Designing a minibinder for a GNAT family acetyltransferase

The starting design is a 70-residue helical minibinder that lays its third helix across a GNAT family acetyltransferase from the Terrabacteria group.

Target sequence: MEQPILPLRDAPVLADAAAVWFSRRWGIPAESYRESMEQCLRRKAPVPQWYVVRDGGRLLAGAGVIANDFHDRKDLTPNLCALFVEPPWRGRGTAGRLLDFIRRDLGAMGIPRLYLVTDHTAFYERYGWTFLTMVTGDDHLPERMYTAPTLPPASGARVPPDRISP

Starting binder sequence: MRENALKLSEFVRERLANYEDPEDAAEVFERMYEEAKERRDEFGFDEETLRELARGAFYRILRSKQIENL

All structures here are predictions, and every effect on binding is computed from them rather than measured.

Along the binder's third helix, Tyr59, Leu62, Arg63 and Gln66 gather around target Trp26, while Arg60 and Arg63 form salt bridges with an acidic patch made of target Asp69, Asp139 and Glu143. Binder Ile67 and the terminal Leu70 reach target Phe123 and its neighbors. The binder's first helix rests against target Leu141, and the loop leading into its second helix runs past target Arg24 and Arg25. Each candidate is made from the incumbent, the best design so far, and compared with it.

1. Q: Is the I67V candidate predicted to lose affinity for the target? A: No, predicted affinity is preserved. Valine is a carbon shorter than isoleucine, yet from the binder's third helix it still meets the rings of target His120, Phe123 and Tyr124. This aromatic patch seems content with either branched hydrophobic side chain. The starting design remains the incumbent.

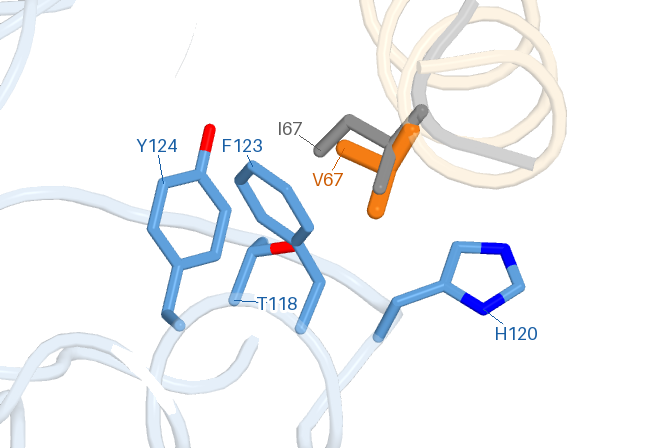
I67V near target His120, Phe123 and Tyr124, with the old side chain gray, the new one orange and target residues blue. Throughout, dashed lines are the polar contacts of just the one model drawn; the description keeps to bonds found in a majority of the models.

2. Q: Is the R2E candidate modelled as a worse binder than the incumbent? A: No, it is about equivalent. Arg2, in the binder's first helix, hydrogen-bonds to the backbone of target His140, whereas glutamate only grazes His140 and Leu141. Losing that bond and reversing the charge costs little, which suggests a peripheral contact. The substitution is not kept.

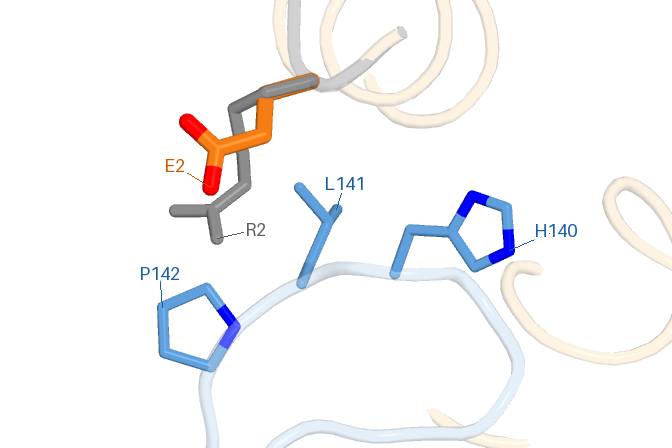
R2E beside target His140, Leu141 and Pro142.

3. Q: Is the A57I candidate expected to bind more tightly or more loosely? A: Neither; it should bind about as well. In the binder's third helix, Ala57 hardly reaches target Asp139, and isoleucine closes the gap. A hydrocarbon offers little to a carboxylate, which may be why the added contact brings no benefit. The incumbent stays.

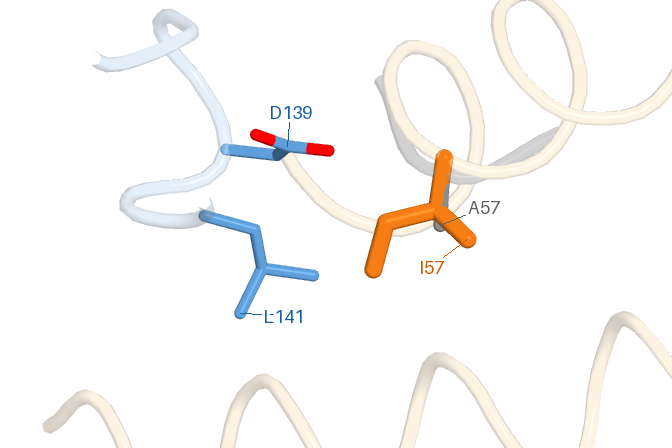
A57I with target Asp139 and Leu141.

4. Q: Does A57P/L70Q reduce predicted binding? A: Yes, it does. Proline gives up the faint contact with target Asp139 and removes a backbone hydrogen-bond donor within the binder's third helix. At the binder's tip, Leu70 lies against target Leu83, Val85, Ala95 and Phe123. Glutamine keeps only Val85 of these, shifts toward Phe84 and Arg90, and loses a backbone hydrogen bond with target Gly91. Helix strain or lost hydrophobic contact could be responsible, and neither substitution is kept.

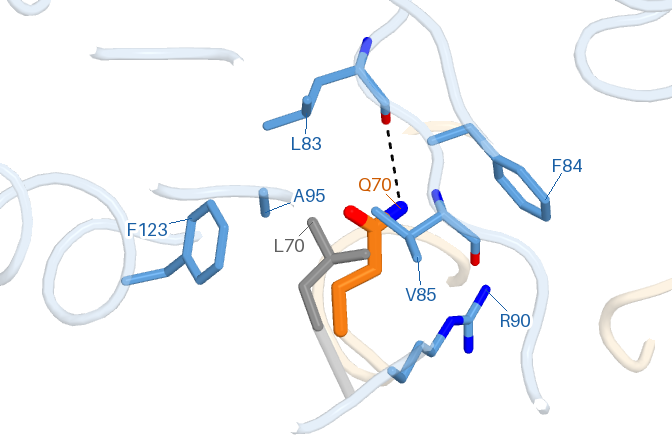
L70Q among target Leu83, Phe84, Val85, Arg90, Ala95 and Phe123.

5. Q: Does the P22S/G56A candidate lose affinity in the model? A: No, it gains affinity. In the binder's loop, Pro22 makes a backbone hydrogen bond to target Arg25, while serine only brushes that residue. In the third helix, alanine adds a methyl group against target Asp138 and Asp139, where glycine made little contact. Alanine also favors helices, so it plausibly helps, but the two effects cannot be separated. This candidate becomes the incumbent.

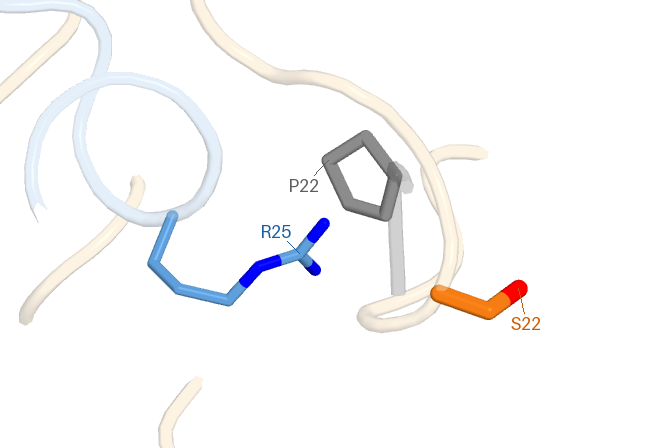
P22S next to target Arg25.

6. Q: Is the N69Q candidate predicted to be a worse binder than the incumbent? A: No, it is better. At the end of the binder's third helix, Asn69 shares a backbone hydrogen bond with target Gly91; the longer glutamine instead lies against target Arg90. Binder Ser64 gains a hydrogen bond to target His120, and binder Gln66 gains one to the backbone of target Val85. Some contacts fade elsewhere, but the helix end appears better seated. N69Q joins P22S/G56A in the incumbent.

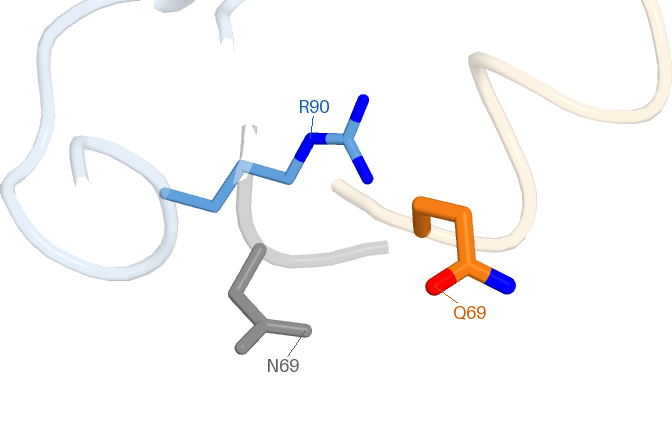
N69Q alongside target Arg90.

7. Q: Should the L70F candidate bind more tightly or more loosely? A: More loosely, by prediction. The binder's terminal leucine now touches target Leu83, Val85, Arg90 and Phe123. Phenylalanine adds target Phe84, Ala95 and a backbone bond with Gly91, but leaves Phe123, and the hydrogen bonds just gained by binder Ser64 and Gln66 disappear. The rigid ring may fit this hollow only by displacing the helix end. Leucine stays.

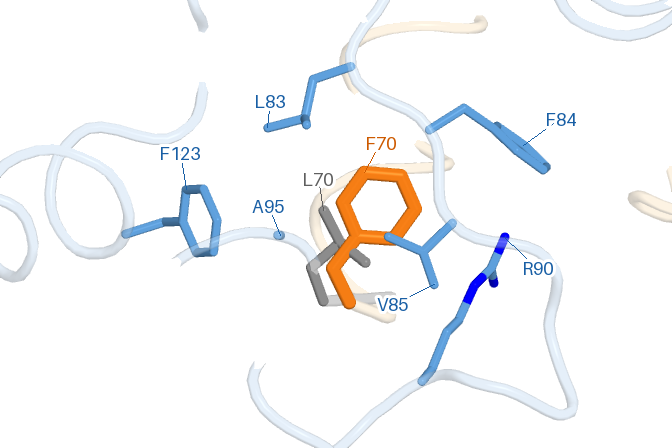
L70F with target Leu83, Phe84, Val85, Arg90, Ala95 and Phe123.

8. Q: Does S22G/L62F reduce computed binding? A: Yes, by a large margin. Glycine, like serine, only skims target Arg25, and phenylalanine in the third helix meets target Trp26 as leucine did. However, binder Asp21 and Glu23 lose their backbone hydrogen bonds to target Arg25, and binder Gln66 switches its bond from target Val85 to Arg25. A more flexible loop, a crowding ring or both could explain this. The pair is discarded.

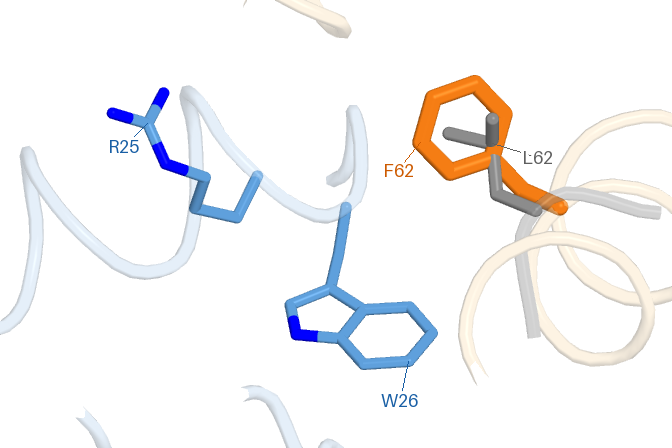
L62F beside target Arg25 and Trp26.

9. Q: Is the L62V candidate expected to lose affinity? A: Yes, predicted affinity falls. Valine still touches target Trp26, but contacts shift elsewhere, and binder Arg60 loses a salt bridge with target Asp119. Shorter than leucine and less suited to a helix, valine may support the binder less well against the tryptophan. Leu62 is retained.

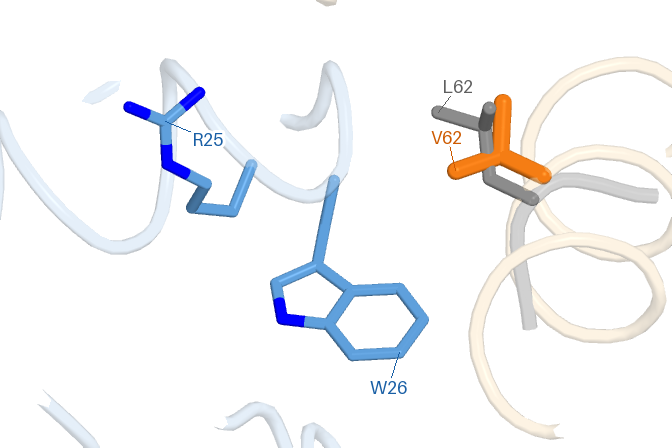
L62V near target Arg25 and Trp26.

10. Q: Is the L6Y candidate a worse binder than the incumbent in the model? A: No, the two are about level. Leucine and tyrosine both rest against target Leu141 from the binder's first helix, and no other contact changes. This edge of the interface apparently has room for a ring without rewarding it. The incumbent is unchanged.

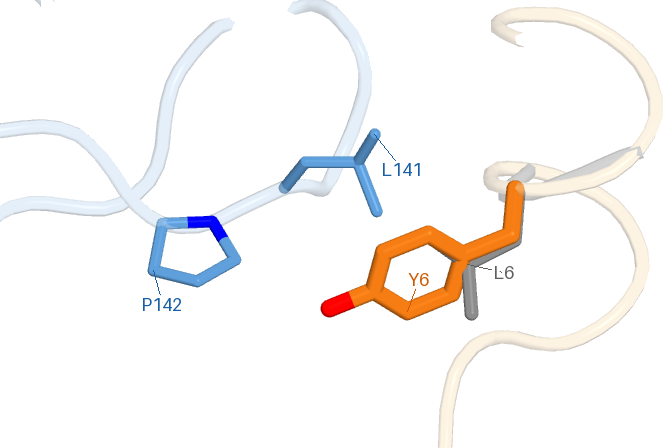
L6Y with target Leu141 and Pro142.

11. Q: Is the D21W/A25I candidate predicted to hold the target more tightly or more loosely? A: More loosely. Tryptophan in the binder's loop adds contact with target Phe84 but forfeits the salt bridge from Asp21 to target Arg90. At the start of the second helix, isoleucine touches target Arg24 and Gly27 but loses alanine's backbone hydrogen bond with Arg24 and its contacts with Arg25 and Trp26. Binder Glu23 also loses its bond to target Arg25. Bulk seems a poor trade for these polar links, though neither substitution is tested alone. Both are dropped.

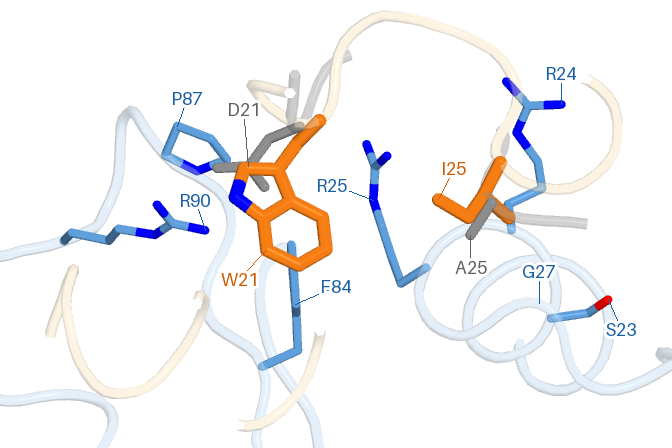
D21W/A25I with target Arg24, Arg25, Gly27, Phe84, Pro87 and Arg90.

12. Q: Does A26V reduce modelled binding? A: No, binding holds. Ala26, in the binder's second helix, sits against target Gly27, and valine extends that contact to target Ser23. There seems to be space for a slightly larger side chain but little to gain from it, so alanine stays.

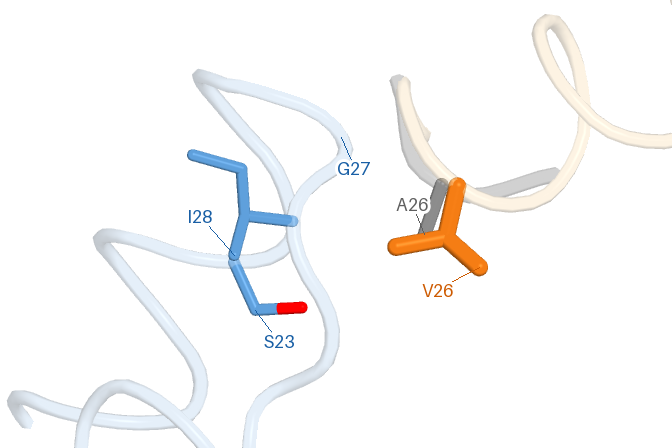
A26V near target Ser23, Gly27 and Ile28.

13. Q: Does the D24T/A56V candidate lose predicted affinity? A: Yes, it does. Threonine in the binder's loop still touches target Arg24 but lacks aspartate's complementary charge. Valine in the third helix keeps target Asp138 and Asp139 and also reaches Phe70. Meanwhile, binder Glu23 loses its hydrogen bond to target Arg25, and binder Gln66 trades target Val85 for Arg90. The lost charge or crowding at position 56 could be the cause, and neither substitution is carried forward.

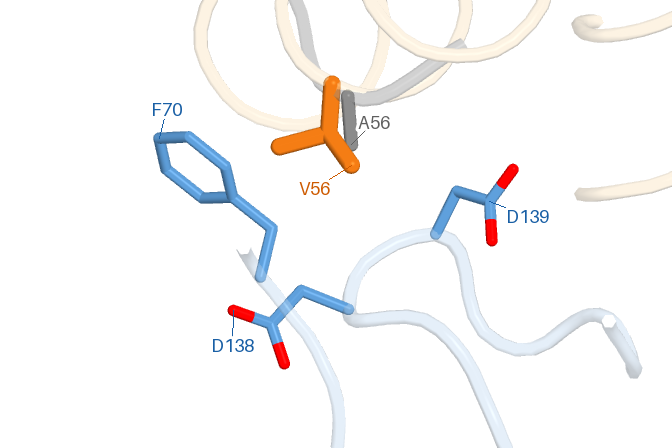
A56V with target Phe70, Asp138 and Asp139.

14. Q: Is the F58Y candidate computed to be a worse binder than the incumbent? A: Yes, it is worse. Either ring, in the binder's third helix, makes only glancing contact with target Trp26 and Gly27, so direct contacts do not explain the result. Binder Gln66 does lose its hydrogen bond to target Val85, perhaps because the added hydroxyl disturbs the binder's own packing. Phe58 stays.

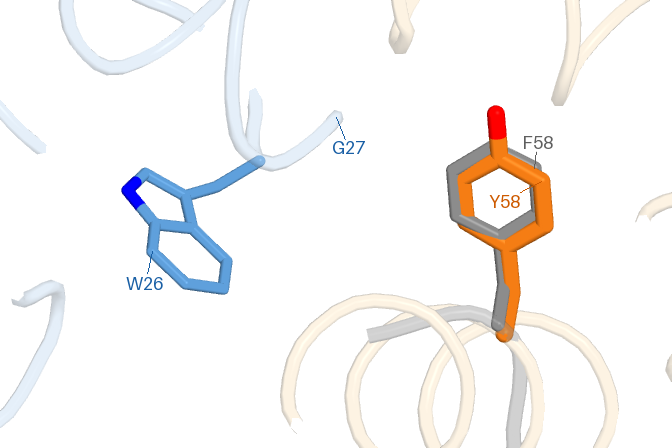
F58Y near target Trp26 and Gly27.

15. Q: Is binding by the R2I/R60M candidate expected to be tighter or looser? A: Looser. Binder position 2 remains at the fringe, near target His140. Arg60, in the third helix, forms salt bridges with target Asp119, Asp139 and Glu143 and hydrogen-bonds to the backbone of Leu141 and Pro142. Methionine touches target Phe70 and the acidic loop but makes none of those bonds. Since position 2 tolerated glutamate earlier, R60M is the likelier cause, though it is not isolated. The incumbent stands.

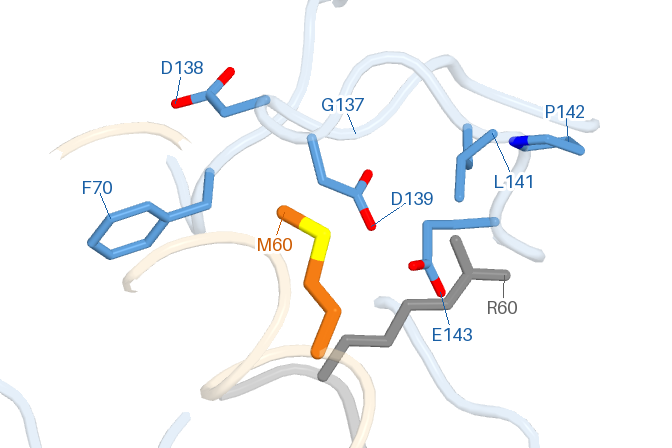
R60M with target Phe70, Asp138, Asp139, Leu141, Pro142 and Glu143.

16. Q: Does R63P reduce predicted binding? A: Yes, it reduces it. Binder Arg63 lies against target Trp26 and Val117, bonds to the Val117 backbone, and forms salt bridges with target Asp69 and Glu143. Proline keeps only the Trp26 contact, and binder Arg60 loses part of its own network. The loss of charge and a distorted third helix probably both contribute. Arginine is retained.

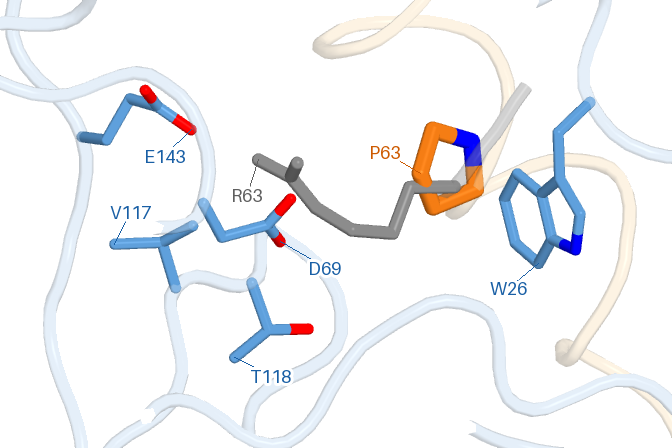
R63P among target Trp26, Asp69, Val117 and Glu143.

17. Q: Is the D24P candidate modelled to lose affinity? A: Yes, affinity is lost. Proline in the binder's loop still touches target Arg24, but neighboring binder Glu23 loses its backbone hydrogen bond to target Arg25. The same happened with D24T/A56V, suggesting that aspartate helps through its charge or by shaping the loop. Asp24 stays.

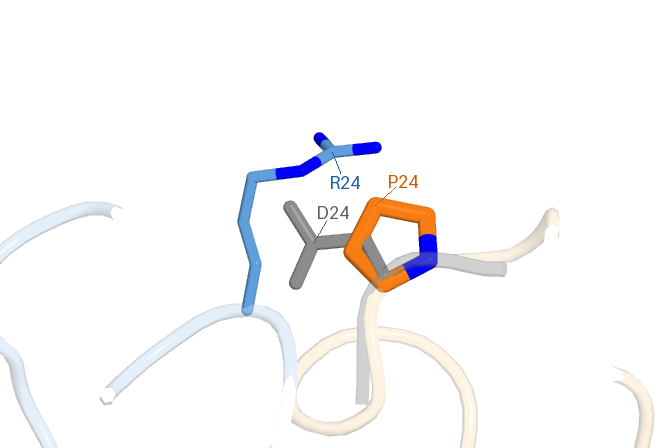
D24P beside target Arg24.

The best design overall carries P22S/G56A/N69Q. It is predicted to bind far better than the starting design, and its interface is modelled with confidence.

Final binder sequence: MRENALKLSEFVRERLANYEDSEDAAEVFERMYEEAKERRDEFGFDEETLRELARAAFYRILRSKQIEQL

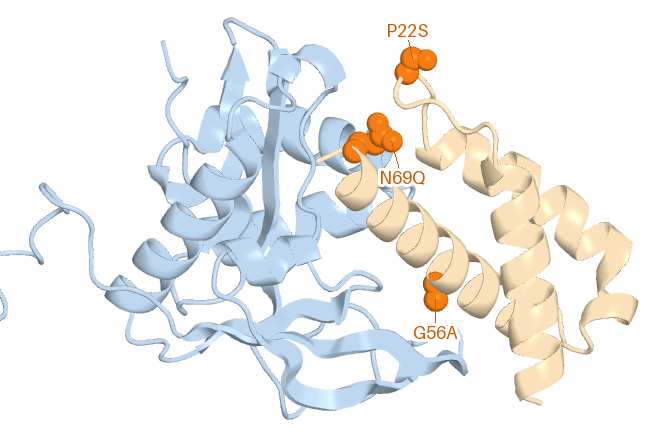
The final complex, with the target pale blue, the binder pale orange and side chains that differ from the start shown as orange spheres.

The predictions favor an unbroken third helix with arginines at binder positions 60 and 63, facing target Asp69, Asp119, Asp139 and Glu143. Around target Trp26 they favor Leu62, flanked by Tyr59, which is never varied, and by Phe58. They also favor a branched hydrophobic residue at binder position 67, glutamine at 69 against target Arg90, and leucine at 70 reaching target Phe123. Alanine at 56 and serine at 22 are supported only as a pair.

In the binder's loop, the models prefer Asp21 and Asp24 near the target's arginines, followed by a small Ala25. Binder positions 2, 6, 26 and 57 tolerate some change without predicted gain. The predictions argue against prolines in the third helix or at position 24, against replacing the central arginines with neutral residues, and against changing the size of Leu62 or Leu70. Extra contact alone is a poor guide: every candidate that loses the hydrogen bond from binder Glu23 to target Arg25, or from binder Gln66 to target Val85, is predicted to bind less well.